The binder covered a largely helical surface of an antitoxin VbhA domain-containing protein from Actinomycetota, where nonpolar side chains lay among polar and charged ones. A 91-residue minibinder, it made most of its contacts through its third helix. All structures and outcomes here were predicted by computer, and none was tested experimentally.

Target sequence: MLIETLSVREAREQLPRMLERFRNGDRTPVGVGSHRKTEAVMVPVEVFDELTAERTRALTQATASVRAEGLTPGADADAIMERWTRGEISTTHMRELIRRLYGVA

Starting binder, the initial lead: NEEVKEDERKIRRLGEKLDEYEKFVDENKDEMEEPDEPYDIIKEAREQISNFFKASPKDRKKRKRYKTGIIFLFFFLIAKLKKEKEFMKKQ

The predicted pose of the binder on its target:
């Protein structure tokens, strides 16, 4: 599905209108970038909260499963998982980070 | 040493769980959104399990690093499979 994508200039000009649309319940994502590539996406905070809630549920289940096998992640692992849950890092970036820190190079 | 044997038993059990997860993916891949990702994670986890057992039990630092990596890969796999199960329910 294509996302409506605005240039940086257009996003600056339209930001108040976009926020008003979000406040009125419009959940349609708005992209920012170039006509060839969307670099960022703006969504209402409630949509962001819904997406992070999904990650929290997945993490809770995964943690329970790993603990059922008798293993407990360390504090460093917990910190990385919390960043992932909050959307601060992508799954791909988290896997690369873990490979660098805990895999044998 | 009892701690070393306990760790080896637990890691071996995780290897057995990977076989179960792979069977689930094999049976459901046609209905999954991204079936290649679970396979990639399983492959990487098996490699790290092999590396864990290749490392000397006395090299506790290296074994701890492999063990932590295996735990993360299980987190990713379980989280991904849960998401795929939710996707399949919506269809």
């Amino acid at each position: 599905m294509l996302i409506e994508t605005l240039s940086v200039r257009e996003a600056r000009e339209q930001l108040p209108r976009m926020l008003e649309r979000f406040r009125n319940g419009d959940r349609t994502p708005v992209g920012v970038g170039s006509h060839r590539k969307t670099e960022a996406v703006m969504v209402p905070v409630e949509v962001f909260d819904e997406l992070t809630a999904e990650r929290t549920r997945a993490l809770t289940q995964a943690t329970a499963s790993v603990r059922a096998e008798g293993l407990t992640p360390g504090a460093d692992a917990d910190a990385i998982m919390e960043r992932w849950t909050r959307g601060e890092i992508s799954t791909t970036h988290m896997r690369e980070l873990i490979r660098r820190l805990y895999g044998v190079a | 040493n009892e701690e070393v044997k306990e760790d080896e038993r637990k890691i071996r059990r995780l290897g057995e769980k990977l076989d179960e997860y792979e069977k689930f993916v094999d049976e459901n891949k046609d209905e999954m959104e991204e079936p290649d990702e679970p396979y990639d994670i399983i492959k990487e986890a098996r490699e790290q399990i092999s590396n864990f057992f290749k490392a000397s039990p006395k090299d506790r630092k290296k074994r701890k690093r492999y063990k932590t990596g295996i735990i993360f890969l299980f987190f990713f796999l379980i989280a991904k499979l849960k998401k795929e199960k939710e996707f399949m329910k919506k269809q």

## Mutant 1: position 68

Phenylalanine went in place of the binder's Thr68, a third-helix residue resting on the target's Tyr102. The substitution was a predicted loss for binding. The mutant could not be placed confidently on the target, so crowding by the larger ring was only a possible explanation.

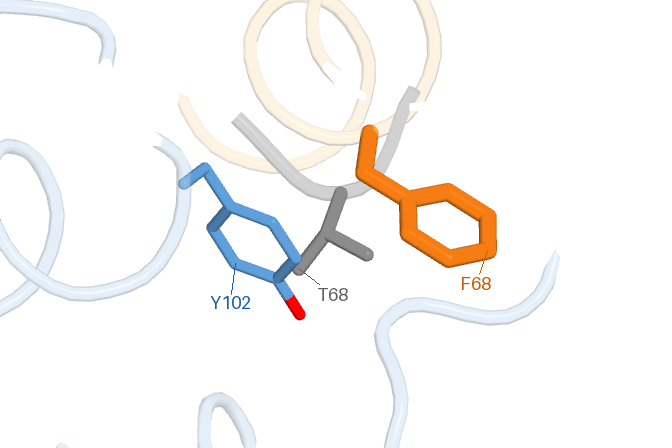
Phenylalanine (orange) in place of Thr68 (gray), with the target's Tyr102 (blue). Only one of the repeated predictions is pictured each time, with dashes for its possible hydrogen bonds; the discussion ignores those that don't recur across predictions.

## Mutant 2: position 78

This mutant had phenylalanine in place of Ile78, which touched the target's Ala62 from farther along the third helix. According to the prediction, it bound worse than the current lead. No reliable complex emerged; perhaps the space beside that alanine was too shallow for a ring.

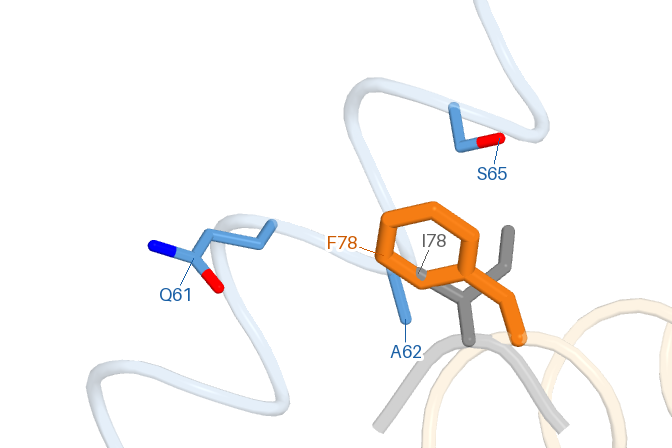
Phenylalanine in place of Ile78, with target residues Gln61, Ala62 and Ser65.

## Mutant 3: position 65

Methionine went in place of Arg65, a third-helix residue hydrogen-bonded to the backbone of the target's Gly103. Afterwards, the binder showed a loss in computed affinity relative to the current lead. Its placement became uncertain, possibly because methionine's side chain could not donate that bond.

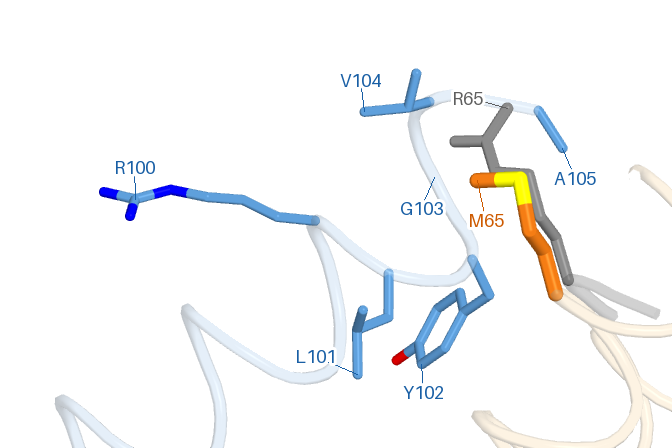
Methionine in place of Arg65, with target residues Arg100 through Ala105.

## Mutant 4: position 65

Tyrosine in place of Arg65 offered a ring and a hydroxyl where arginine had bonded to the target's Gly103. It probably impaired binding, going by the prediction. No dependable arrangement was found, suggesting that tyrosine did not reproduce arginine's flexible reach.

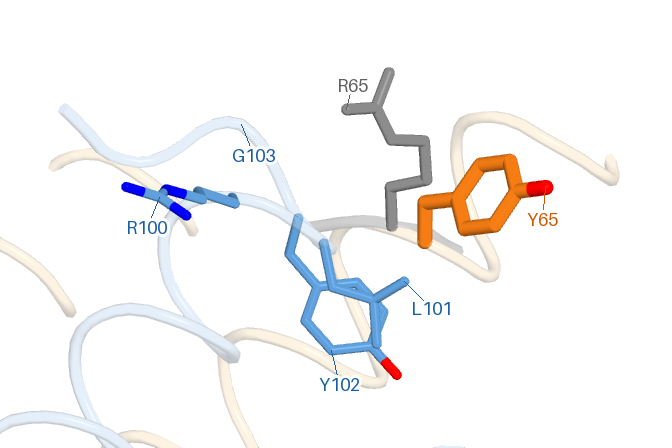
Tyrosine in place of Arg65, with target residues Arg100 through Gly103.

## Mutant 5: position 72

Tyrosine went in place of the third helix's Phe72, which nestled among the target's Ala77, Ile80, Met81, Ile98 and Tyr102. The substitution was binding-neutral as modelled and was not kept. The new ring touched the target's Pro73, Ala77, Met81 and Ile98 and hydrogen-bonded to the backbone of its Gly74. That bond may have merely offset the cost of burying a hydroxyl.

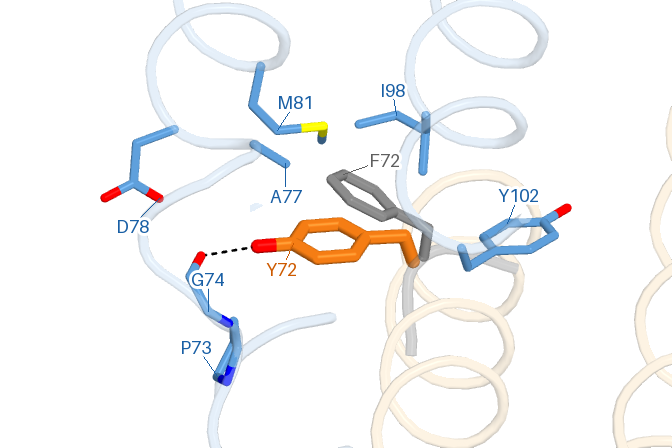
Tyrosine in place of Phe72, with target residues including Pro73, Gly74, Met81 and Ile98.

## Mutant 6: position 67

Here tyrosine stood in place of Lys67, a third-helix residue lying against the target's Leu71. The mutant was predicted to bind worse than the current lead. Although a ring can pack well on leucine, the complex was too uncertain for contacts to explain the result.

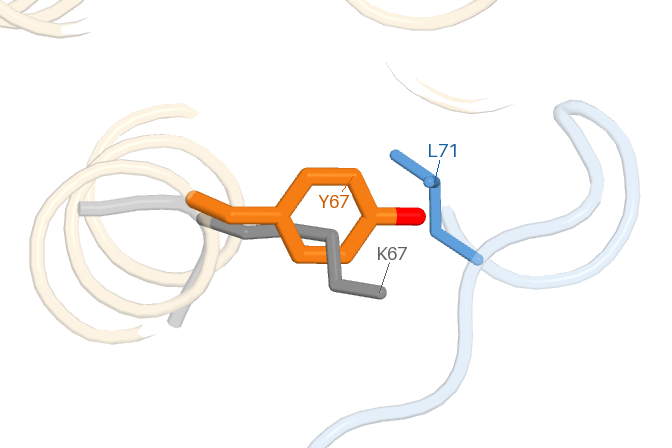
Tyrosine in place of Lys67, with the target's Leu71.

## Mutant 7: position 65

Leucine went in place of Arg65, the hydrogen-bond partner of the target's Gly103. After this substitution, expected affinity fell below that of the current lead. Again the binder had no trustworthy position, hinting that the starting interface depended on arginine's bond or charge.

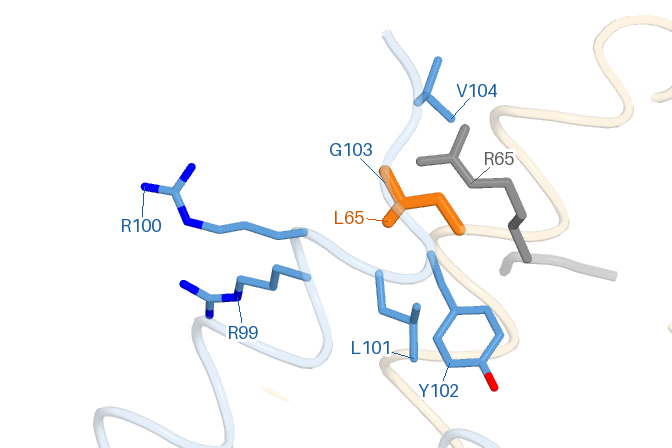
Leucine in place of Arg65, with target residues Arg99 through Val104.

## Mutant 8: position 69

Tyrosine went in place of Gly69, a third-helix residue that only grazed the target's Tyr102. As computed, this probably made no difference to binding, and the starting design remained the current lead. The ring reached the target's Ile98, Arg99, Tyr102 and Gly103; why the added packing brought no benefit was unclear.

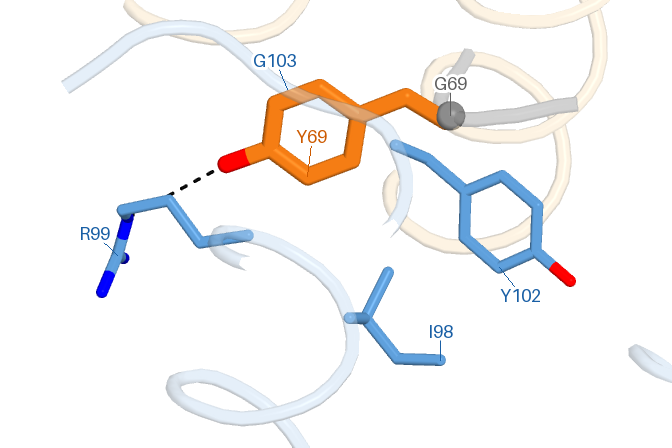
Tyrosine in place of Gly69, with target residues Ile98, Arg99, Tyr102 and Gly103.

## Mutant 9: position 75

Glutamine went in place of Phe75, which sat midway along the third helix against the target's Leu59, Ala62, Thr63, Val66, Pro73 and Met81. The substitution was a large predicted gain for binding, and this mutant became the current lead.

Glutamine still touched the target's Val66 and Pro73 and now hydrogen-bonded to its Thr63. Elsewhere, binder Ala79 met target Ala58, while binder Phe72 left target Ala77 and Ile80. A slimmer, polar side chain plausibly satisfied the threonine hydroxyl within this mostly nonpolar patch and let the helix settle differently.

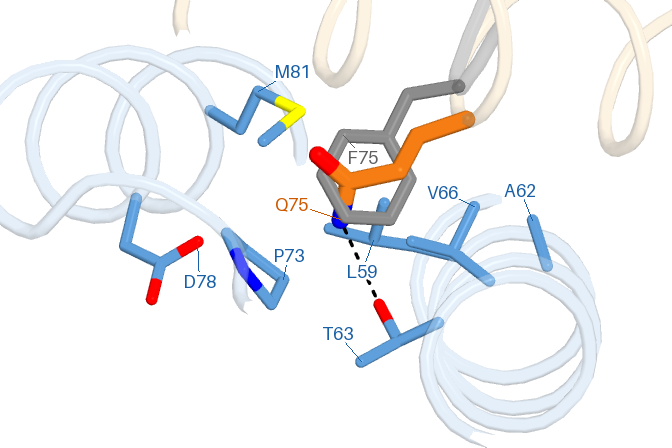
Glutamine in place of Phe75, with target residues including Thr63, Val66, Pro73 and Asp78.

## Mutant 10: position 65

Methionine went in place of Arg65, which in the current lead leaned on the target's Tyr102. According to the prediction, this mutant bound no differently from that lead, and it was set aside. Methionine preserved the contact, and binder Gln48 reached target Val104. With arginine now supplying packing rather than a hydrogen bond, another long side chain could apparently stand in.

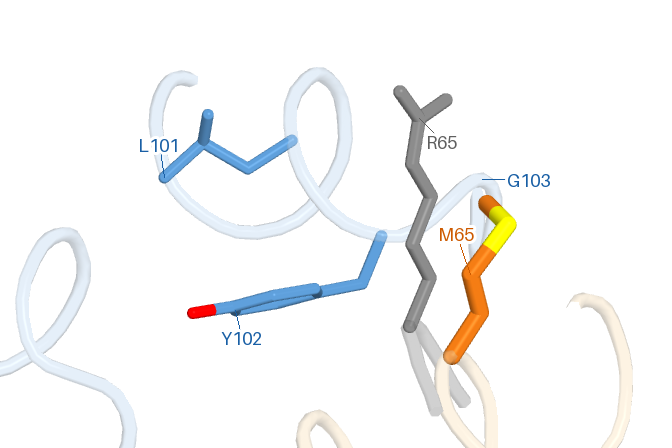
Methionine in place of Arg65, with target residues Leu101, Tyr102 and Gly103.

## Mutant 11: position 76

Threonine went in place of the third helix's Phe76, whose ring lay against the target's Trp84, Thr91, Met94 and Arg95. The binder then showed a loss in predicted affinity relative to the current lead. Threonine scarcely reached the target's Met94. It likely left a hydrophobic hollow unfilled, which new contacts elsewhere did not make up for.

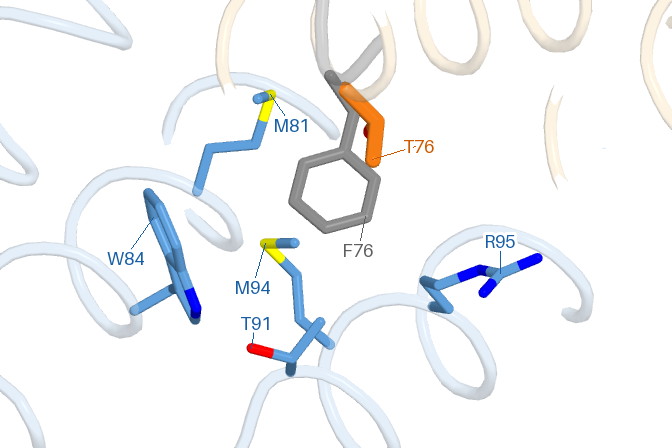
Threonine in place of Phe76, with target residues including Trp84, Thr91, Met94 and Arg95.

## Mutant 12: positions 72 and 74

This mutant combined tyrosine in place of Phe72 with leucine in place of Phe74. The former phenylalanine had contacted the target's Met81, Met94 and Ile98, while the latter just brushed its Val66. The pair probably left binding unchanged in the model and was not retained. Tyrosine gave up target Met94 and leucine settled onto target Val66, so the effects may have cancelled or both been small.

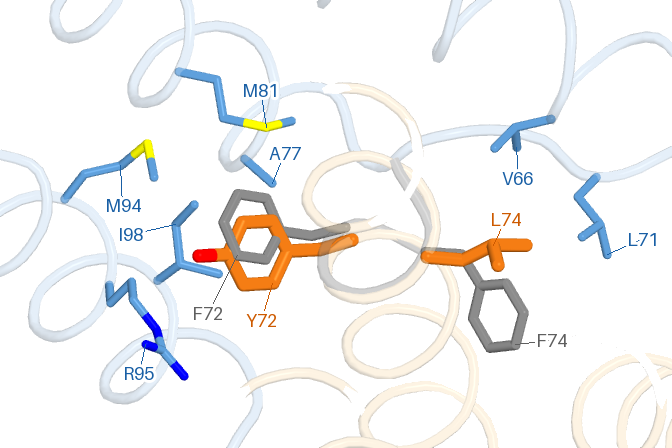
Tyrosine in place of Phe72 and leucine in place of Phe74, with target residues including Val66, Met81, Met94 and Ile98.

## Mutant 13: position 69

Tyrosine again went in place of Gly69, which still made only glancing contact with the target's Tyr102. It was a computed gain for binding and joined Gln75 in the current lead.

The ring covered the target's Ile98, Arg99, Tyr102 and Val104 and hydrogen-bonded to that arginine, while binder Gln75 added a bond to target Asp78. Since the same substitution had been neutral in the starting design, its value seemed to depend on how the helix sat once Gln75 was present.

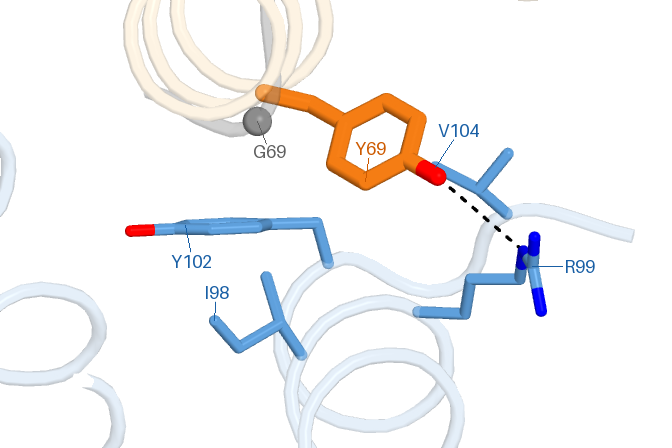
Tyrosine in place of Gly69, with target residues Ile98, Arg99, Tyr102 and Val104.

## Mutant 14: position 82

Arginine went in place of Lys82, which met the target's Ala58 and Gln61 late in the third helix. The prediction had this mutant binding about as well as the current lead, which stood. Arginine kept both contacts and hydrogen-bonded to target Gln61, but repulsion from the nearby target Arg57 may have cancelled any benefit.

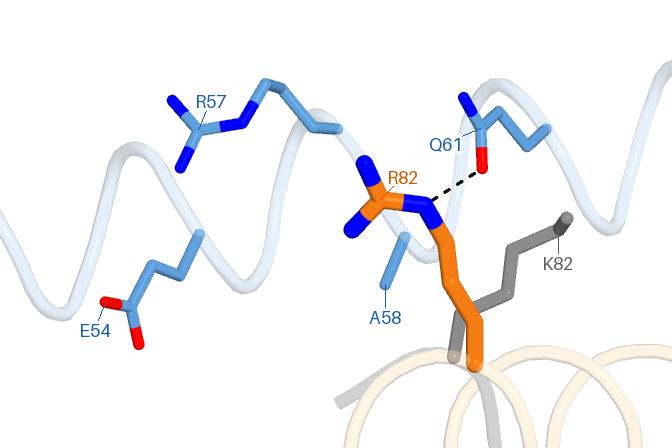
Arginine in place of Lys82, with target residues Glu54, Arg57, Ala58 and Gln61.

## Mutant 15: position 80

Alanine went in place of Lys80, a third-helix residue with no consistent partner on the target. Afterwards, the binder showed parity in modelled affinity with the current lead, and lysine was kept. Alanine found no lasting contact either, suggesting that this position contributed little to the interface.

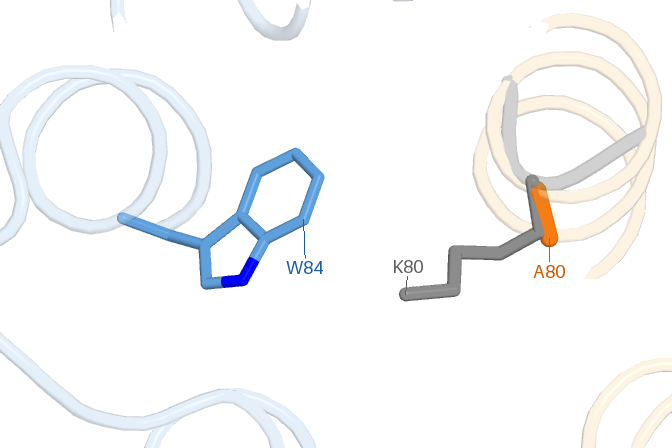
Alanine in place of Lys80, with the target's Trp84.

## Mutant 16: positions 68 and 83

This mutant carried glutamate in place of Thr68 and leucine in place of Lys83, both on the third helix. The threonine had rested on the target's Tyr102, whereas the lysine had no regular contact. By the prediction, the pair probably improved binding, and both entered the current lead.

Glutamate lay against target Tyr102 and hydrogen-bonded to it, while leucine packed against target Glu54, Arg55 and Ala58. Binder Tyr69 lost its bond to target Arg99. The new bond, the added packing or the removal of positive charge near target Arg55 could each have helped, but neither substitution was tested alone.

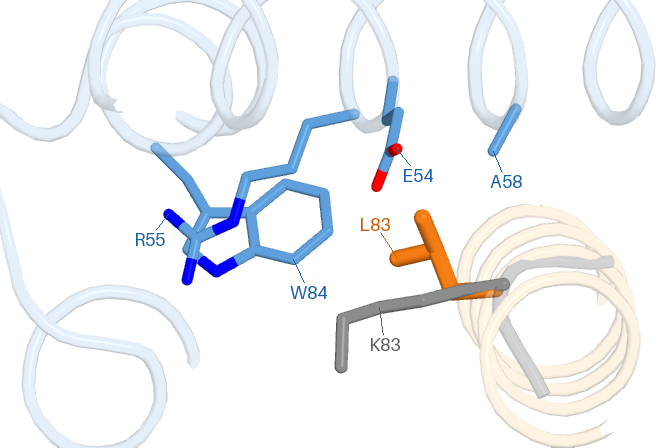
Leucine in place of Lys83, with target residues Glu54, Arg55, Ala58 and Trp84.

## Mutant 17: position 75

Phenylalanine went in place of Gln75, which hydrogen-bonded to the target's Thr63 and Asp78 and touched its Val66, Pro73 and Met81. This reversion was a predicted loss for binding, so glutamine stayed. The ring contacted target Leu59, Ala62, Thr63 and Pro73 but could form neither bond, and binder Glu68 lost its bond to target Tyr102. Polar pairing appeared to matter more here than nonpolar bulk.

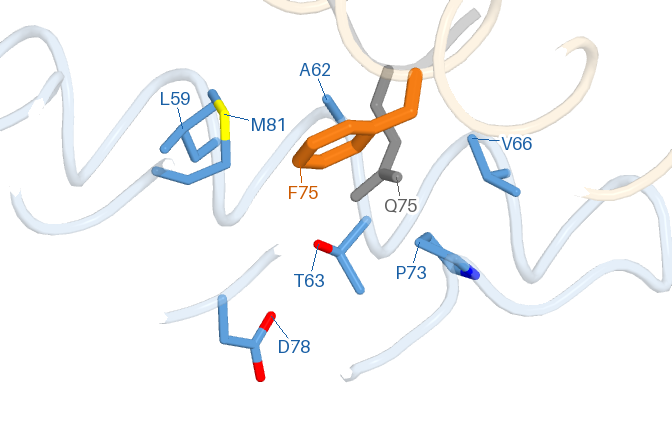
Phenylalanine in place of Gln75, with target residues including Leu59, Thr63, Pro73 and Asp78.

## What the predictions favored

The best design was mutant 16, which carried the new residues Glu68, Tyr69, Gln75 and Leu83. It had a confidently modelled interface and was predicted to bind far better than the start.

Its sequence: NEEVKEDERKIRRLGEKLDEYEKFVDENKDEMEEPDEPYDIIKEAREQISNFFKASPKDRKKRKRYKEYIIFLFQFLIAKLKLEKEFMKKQ

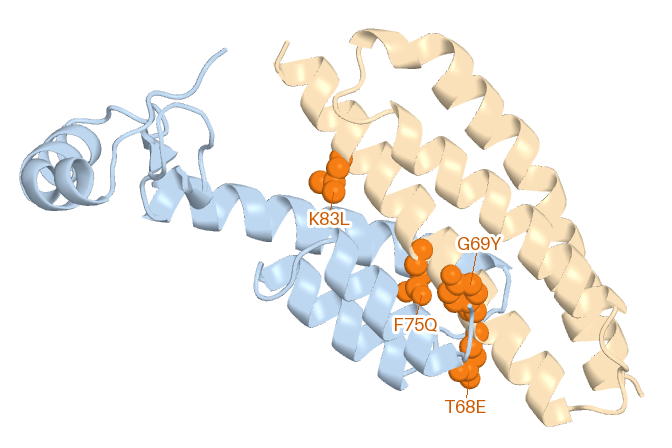
The whole complex, with the target pale blue, the binder pale orange and the side chains that differ from the start as orange spheres.

The predictions favored a third helix with a polar residue amid aromatic packing. Glutamine at binder position 75, paired with target Thr63 and Asp78, mattered most among the substitutions. Around it, they favored phenylalanine at 76 against target Trp84 and Met94, accepted phenylalanine or tyrosine at 72, and rewarded tyrosine at 69 once Gln75 was present. Glutamate at 68 and leucine at 83 were supported only as a pair.

Salt bridges bordered this core, joining binder Arg13 and Lys17 to target Glu69, binder Glu44 to target Arg95 and Arg99, and binder Lys90 to target Glu54, though none of these positions was varied.

The predictions argued against phenylalanine at binder position 75 and against shrinking 76 to threonine. The rings tried at 67, 68 and 78 and every replacement of Arg65 also fared worse in the starting design. Those warnings may not transfer to a better-seated binder, since methionine at 65 was tolerated alongside Gln75.